A minibinder and its variants against an HPt domain-containing protein

The target was an HPt domain-containing protein from Gammaproteobacteria, possibly a single domain of it. Its site combined a helical surface of nonpolar and charged side chains with a neighboring loop.

Target sequence: MSDSTIVGDDEVPKWDIALEGLAKEAHRMKGGALNIDDFHRLALDNKIRFDDIMVTMFELCIHGEWQYIKDSTPVKITRETLDQLYVNARLQEKDLRGFTGEWRPVLRDSVATA

Starting binder, 64 residues: MVELSREMFNNILDVVEANGIEDRDEVFDVVKRLYPGLSDFEAAIIRDSFMVLWGRRKAKKAAQ

Folding the sequences together gives this model.
Amino acid sequence: MSDSTIVGDDEVPKWDIALEGLAKEAHRMKGGALNIDDFHRLALDNKIRFDDIMVTMFELCIHGEWQYIKDSTPVKITRETLDQLYVNARLQEKDLRGFTGEWRPVLRDSVATA
Amino acid sequence: MVELSREMFNNILDVVEANGIEDRDEVFDVVKRLYPGLSDFEAAIIRDSFMVLWGRRKAKKAAQ
């Protein structure tokens, strides 16, 4: 199963693994889910492109590795969600204004229920 | 302001791994060769950002 982001090729993951590692550390340090402002801070602190971060985060949700939560409810992120945001090879920050929720990694072996 | 992109990270990583580079100063040289239009200041920023993400990738792969 390909984990590629942005027009995904089936190459060995390079950026996506590195970025997920950075995001997981940010999640650990915060002690909770990450919102858009957290991703902006990651971009600024590490001098990396914000839209490349967000495409990766949406791809992680599409593949079930991360989850987007809004109003305490999981919200499904689909390929069509990303396609609507990613127009003409660009992800526009203004189109992210409705994403006021939070991202968190999915725990594979979680036995806890709400 | 210069920012490390997904494409830049992947290109630098390919060279670094293909040549067994581990030294920070050698990574700077790779950045300057791949992106000769960058100033020394800009290349140092890209190198530093690369080193951070490279470390995260190595740590994540070691945990697999």

The binder's opening loop ran along target Lys47, Ile48 and Arg49. Its first helix met the area around target Trp15, and its third lay across target Ala18 and Leu22. All structures were predicted, and every binding outcome came from scoring them, not from measurement. Each step was made on the parent, the best design so far, and its changes were discarded unless noted.

Step 1 was Phe9→Arg in the binder's first helix, where the ring had rested against target Lys14, Trp15 and Ala18. Predicted binding was greatly reduced. The model could not place the variant reliably, probably because a charge had replaced the ring covering a largely nonpolar patch.

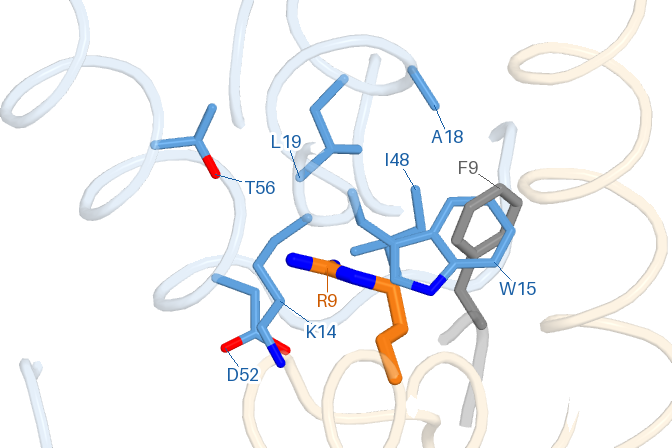
Phe9→Arg near target Lys14, Trp15 and Ala18, with the old side chain gray, the new one orange and target residues blue. These views use one predicted model apiece and draw its polar contacts as dashes; some don't hold up in repeat predictions, and the text doesn't count them.

Step 2, Arg6→Lys, changed a first-helix residue that touched target Trp15, formed a salt bridge with target Asp16 and hydrogen-bonded through its backbone to target Asp52. The variant was far inferior by the score. No dependable complex emerged, suggesting that positive charge alone was not enough here.

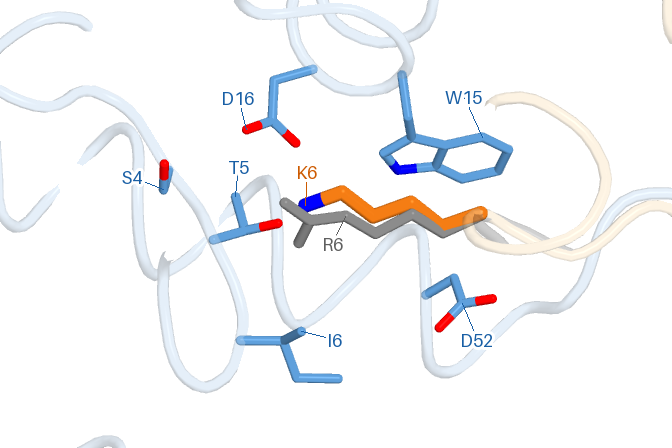
Arg6→Lys, overlaid on the parent's pose, near target Trp15, Asp16 and Asp52.

Step 3 made Arg57→Tyr in the third helix. The arginine had contacted target Lys14, Ile17 and Ala18 and hydrogen-bonded to the backbone of target Pro13. Predicted binding improved, and this became the parent. Tyrosine gave up the hydrogen bond but kept the other contacts, while binder Glu17 gained a salt bridge to target Lys14. A neutral ring plausibly suited these nonpolar side chains and the nearby lysine better than a positive charge did.

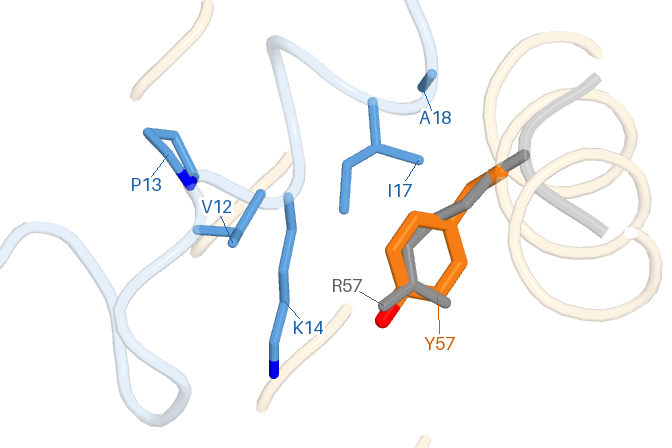
Arg57→Tyr beside target Pro13, Lys14, Ile17 and Ala18.

In step 4, Phe9→Asp replaced the ring lying on target Lys14, Trp15 and Ala18. By the model, this design was less likely to bind. Aspartate reached only the tryptophan, and binder Asp14 lost its salt bridge to target Lys14. The short, charged side chain probably covered the patch poorly.

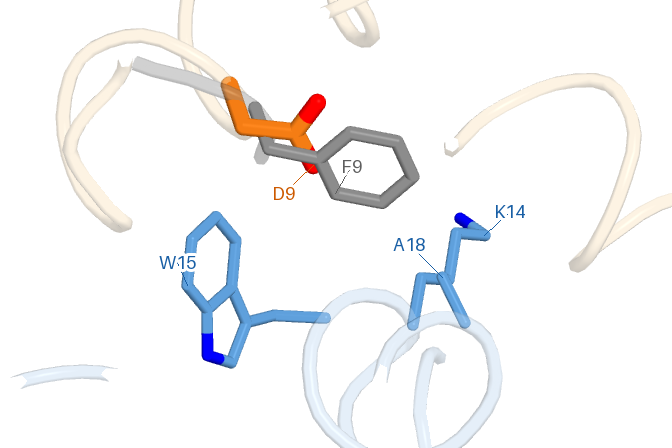
Phe9→Asp with target Lys14, Trp15 and Ala18.

Step 5 was Arg6→Trp, at a residue that in this parent contacted target Trp15 and Asp52. Predicted binding was reduced. Tryptophan retained both contacts and the backbone hydrogen bond, so the contacts left the decline unexplained.

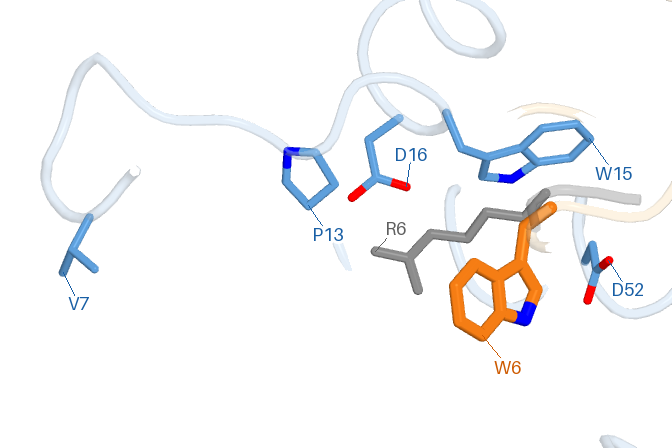
Arg6→Trp near target Trp15, Asp16 and Asp52.

Step 6, Ser49→Arg, replaced a third-helix serine hydrogen-bonded to the backbone of target Asn46. The score placed it far below the parent. Arginine lay against target Asn46 and Lys47 without that bond, and first-helix contacts with target Lys14, Trp15 and Ala18 were lost. Its bulk, or its charge beside the lysine, may have shifted the binder.

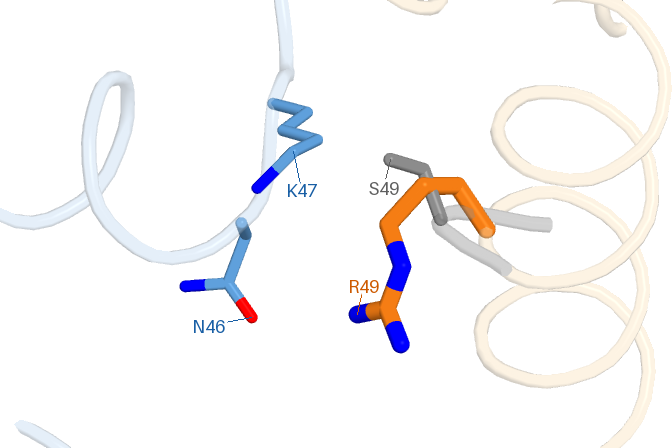
Ser49→Arg beside target Asn46 and Lys47.

Step 7 made Ser5→Val in the opening loop, where serine touched target Arg49. The result was inferior by the score. Valine lost that contact and only grazed target Trp15, while binder Leu4 came off target Ile48. A branched side chain may have disturbed the fit between the two loops.

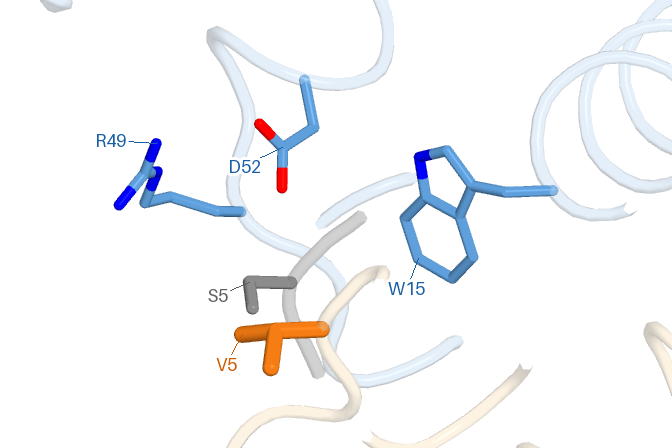
Ser5→Val with target Trp15, Arg49 and Asp52.

In step 8, Phe9→Tyr added a hydroxyl to the ring contacting target Lys14, Trp15 and Ala18. Predicted binding was reduced. Those contacts persisted and offered no explanation, although a cost for burying polar groups would fit all the replacements tried here.

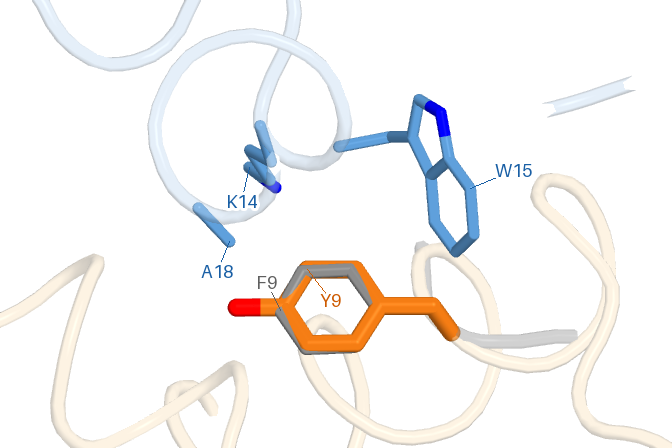
Phe9→Tyr against target Lys14, Trp15 and Ala18.

Step 9 was Val52→Leu, at a third-helix residue that just brushed target Asn46. Predicted binding was essentially unchanged. Leucine made only glancing contact with target Leu22 and Asn46, suggesting a peripheral position.

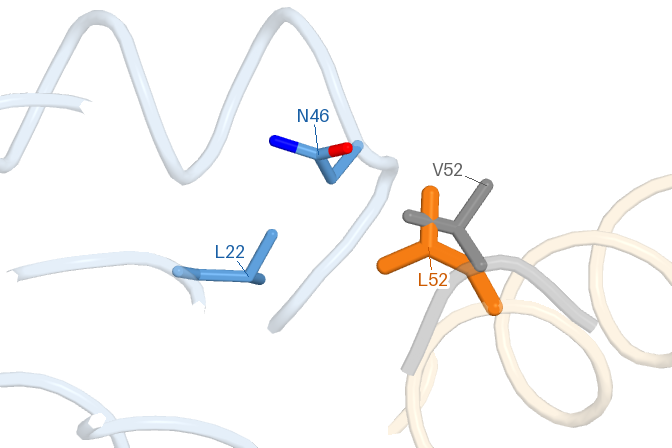
Val52→Leu near target Leu22 and Asn46.

Step 10 combined Glu3→Gln + Asn10→Ile. The loop glutamate had lain along target Lys47, Ile48 and Arg49, and the first-helix asparagine had hydrogen-bonded to the backbone of target Trp15. The pair scored about level with the parent. Glutamine kept the loop contacts, whereas isoleucine lost the hydrogen bond. Salt bridges to target Lys14 and Glu20 also disappeared, so these polar links may have contributed little, or been offset by new packing from binder Leu53.

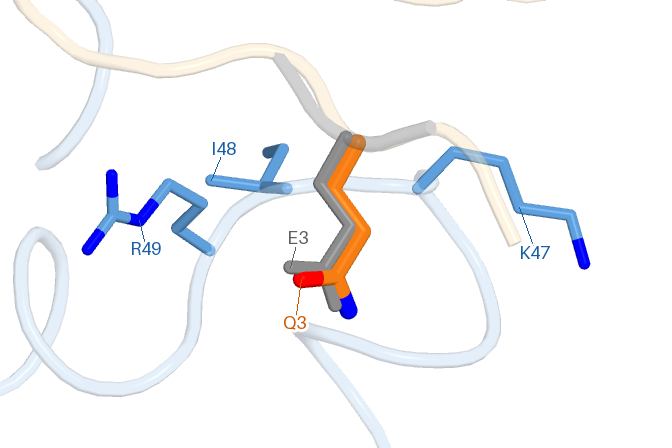
Glu3→Gln, one of the paired changes, beside target Lys47, Ile48 and Arg49.

Step 11, Arg6→Glu, reversed the charge of the residue touching target Trp15 and Asp52. The model judged binding much less likely. It found no trustworthy arrangement, perhaps because target Asp16 and Asp52 repelled the added acid.

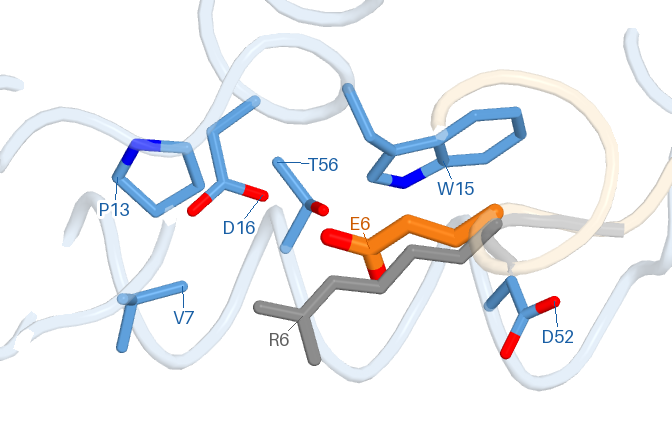
Arg6→Glu, overlaid on the parent's pose, near target Trp15, Asp16 and Asp52.

Step 12 made Asn10→Asp, at the residue bonded to the backbone of target Trp15. Predicted binding stayed about the same. Aspartate only skimmed the tryptophan, and the bridge from binder Asp14 to target Lys14 was lost, again suggesting that both links were dispensable.

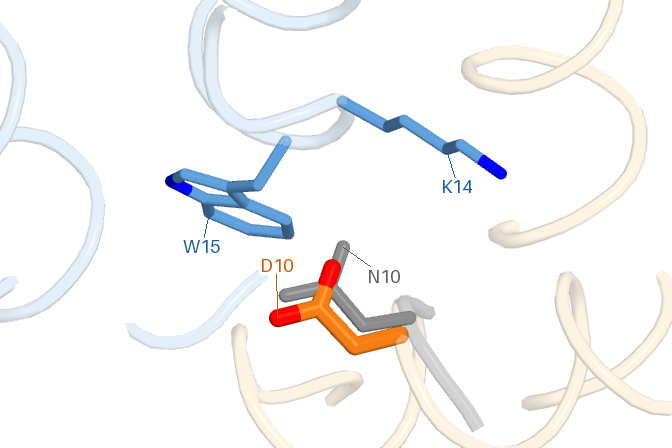
Asn10→Asp near target Lys14 and Trp15.

Step 13 was Glu3→Gln alone, alongside target Lys47, Ile48 and Arg49. The variant was comparable to the parent by the score. Glutamine held the same contacts, so the negative charge appeared unnecessary despite its basic neighbors.

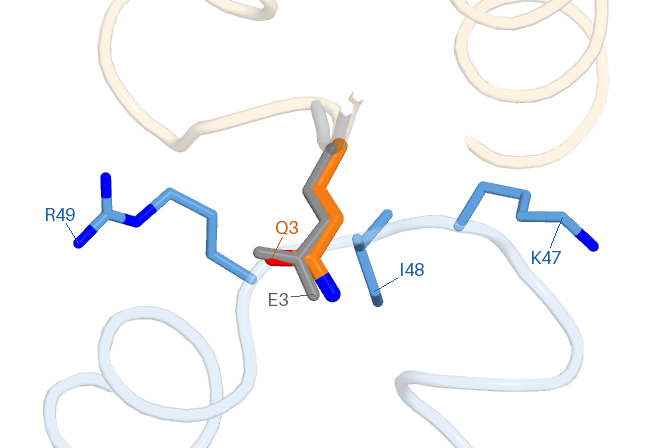
Glu3→Gln along target Lys47, Ile48 and Arg49.

In step 14, Leu53→Trp changed a third-helix residue seated on target Ala18 and Leu22. Predicted binding fell sharply. The binder had no reliable placement, and the likeliest reading was that the large indole did not fit between the helices.

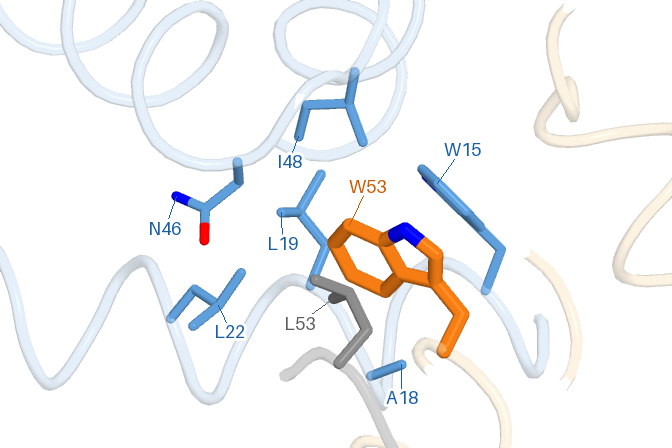
Leu53→Trp among target Trp15, Ala18, Leu22 and Ile48.

Step 15, Arg6→Val, replaced the arginine lying against target Trp15 and Asp52. By the model, binding was about as likely as before. Valine preserved both contacts and the backbone hydrogen bond. Positive charge therefore seemed optional, though the contacts did not explain why valine was tolerated when lysine and tryptophan were not.

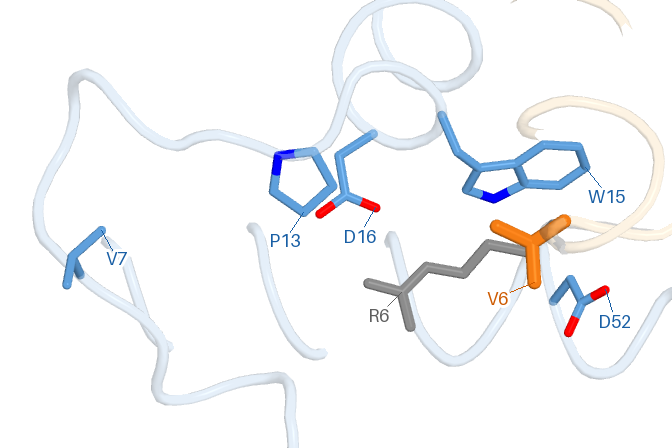
Arg6→Val with target Trp15, Asp16 and Asp52.

Step 16 joined Ser49→Asp + Leu53→Phe. The serine had bonded to the backbone of target Asn46, and the leucine had touched target Ala18 and Leu22. This design was far inferior by the score, and its complex could not be modelled with confidence. Losing a hydrogen-bond donor and crowding the helices were both plausible causes, but neither change was tested alone.

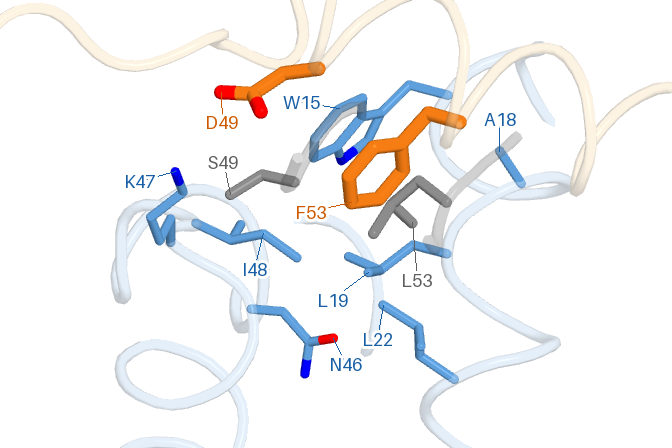
Ser49→Asp + Leu53→Phe near target Ala18, Leu22, Asn46 and Lys47.

Step 17 made Arg56→Phe in the third helix, where arginine stretched over target Ala18, Gly21, Leu22 and Glu25. The variant was superior by the score and became the parent. Phenylalanine touched the same residues. Because glycine has no side chain, the target probably offered a shallow nonpolar hollow suited to a flat ring, and the arginine had formed no salt bridge with the glutamate to lose.

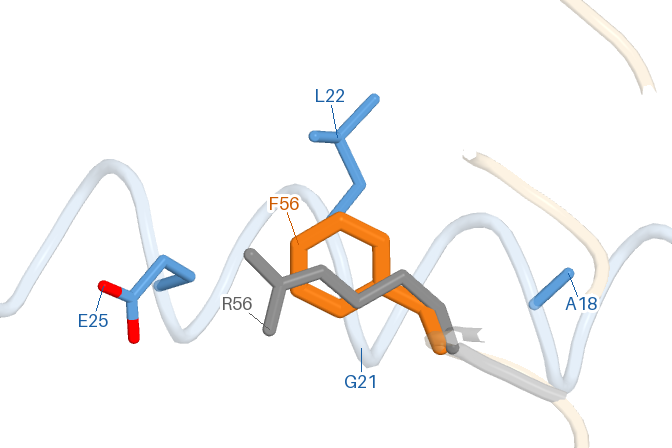
Arg56→Phe over target Ala18, Gly21, Leu22 and Glu25.

Step 18 was Met1→Ser + Lys61→Met. The terminal methionine had touched target Lys47, while the third-helix lysine scarcely reached target Ile17. Predicted binding improved, and both changes were carried forward. Binder Ser1 made no lasting contact, Met61 settled against target Ile17, and binder Leu53 traded target Ala18 for Trp15. Added nonpolar packing was a plausible reason, but the gain could not be assigned to either change.

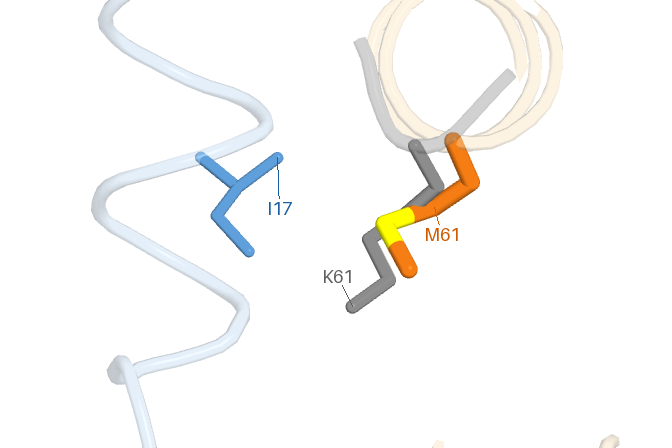
Lys61→Met beside target Ile17.

Step 19, Glu17→Asp, shortened a first-helix acid paired with target Lys14. Predicted binding was effectively unchanged, and the parent stayed. Aspartate kept the salt bridge, presumably because the flexible lysine could reach either acid.

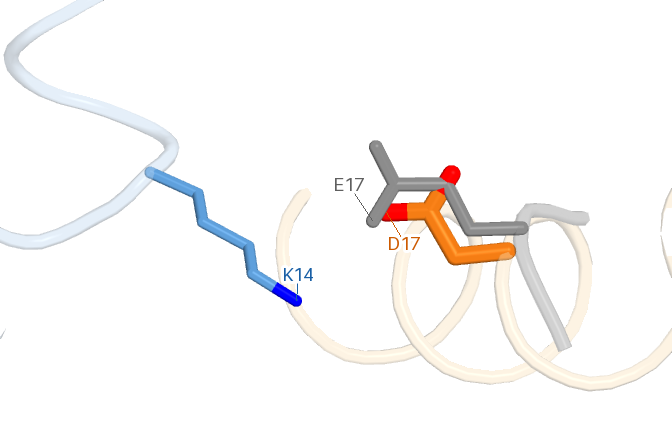
Glu17→Asp beside target Lys14.

The best design overall came from step 18 and carried Met1→Ser + Arg56→Phe + Arg57→Tyr + Lys61→Met. It was far superior to the starting binder by the score.

Final sequence: SVELSREMFNNILDVVEANGIEDRDEVFDVVKRLYPGLSDFEAAIIRDSFMVLWGFYKAKMAAQ

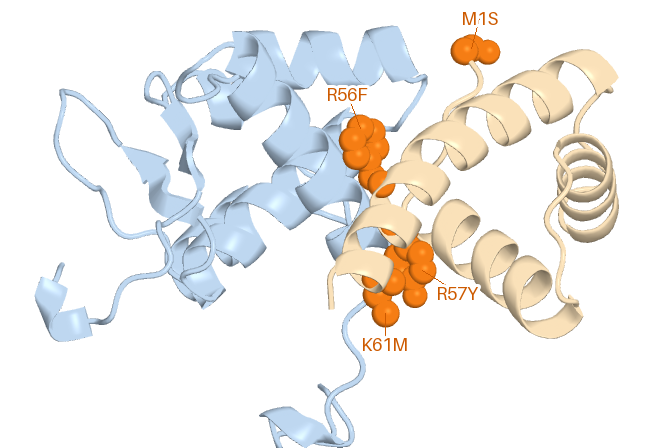
The whole final complex, with the target pale blue, the binder pale orange and side chains that differ from the start as orange spheres.

Against this target, the predictions favored a binder with an aromatic and nonpolar face on its third helix: Phe56 over target Gly21 and Leu22, and Tyr57 on target Ile17 and Ala18, each preferred to arginine. Binder Met61 extended that face, though it was supported only together with Ser1. They also favored keeping binder Phe9 against target Trp15 and Ala18, a leucine-sized side chain at binder position 53, and small serines at binder positions 5 and 49, the latter bonded to the target backbone. Binder position 6 accepted arginine or valine, while positions 3, 10, 17 and 52 tolerated the changes tried.

On the binder, the predictions argued against charge or an added hydroxyl at position 9, tryptophan at 53, arginine at 49, valine at 5, and lysine, glutamate or tryptophan at 6.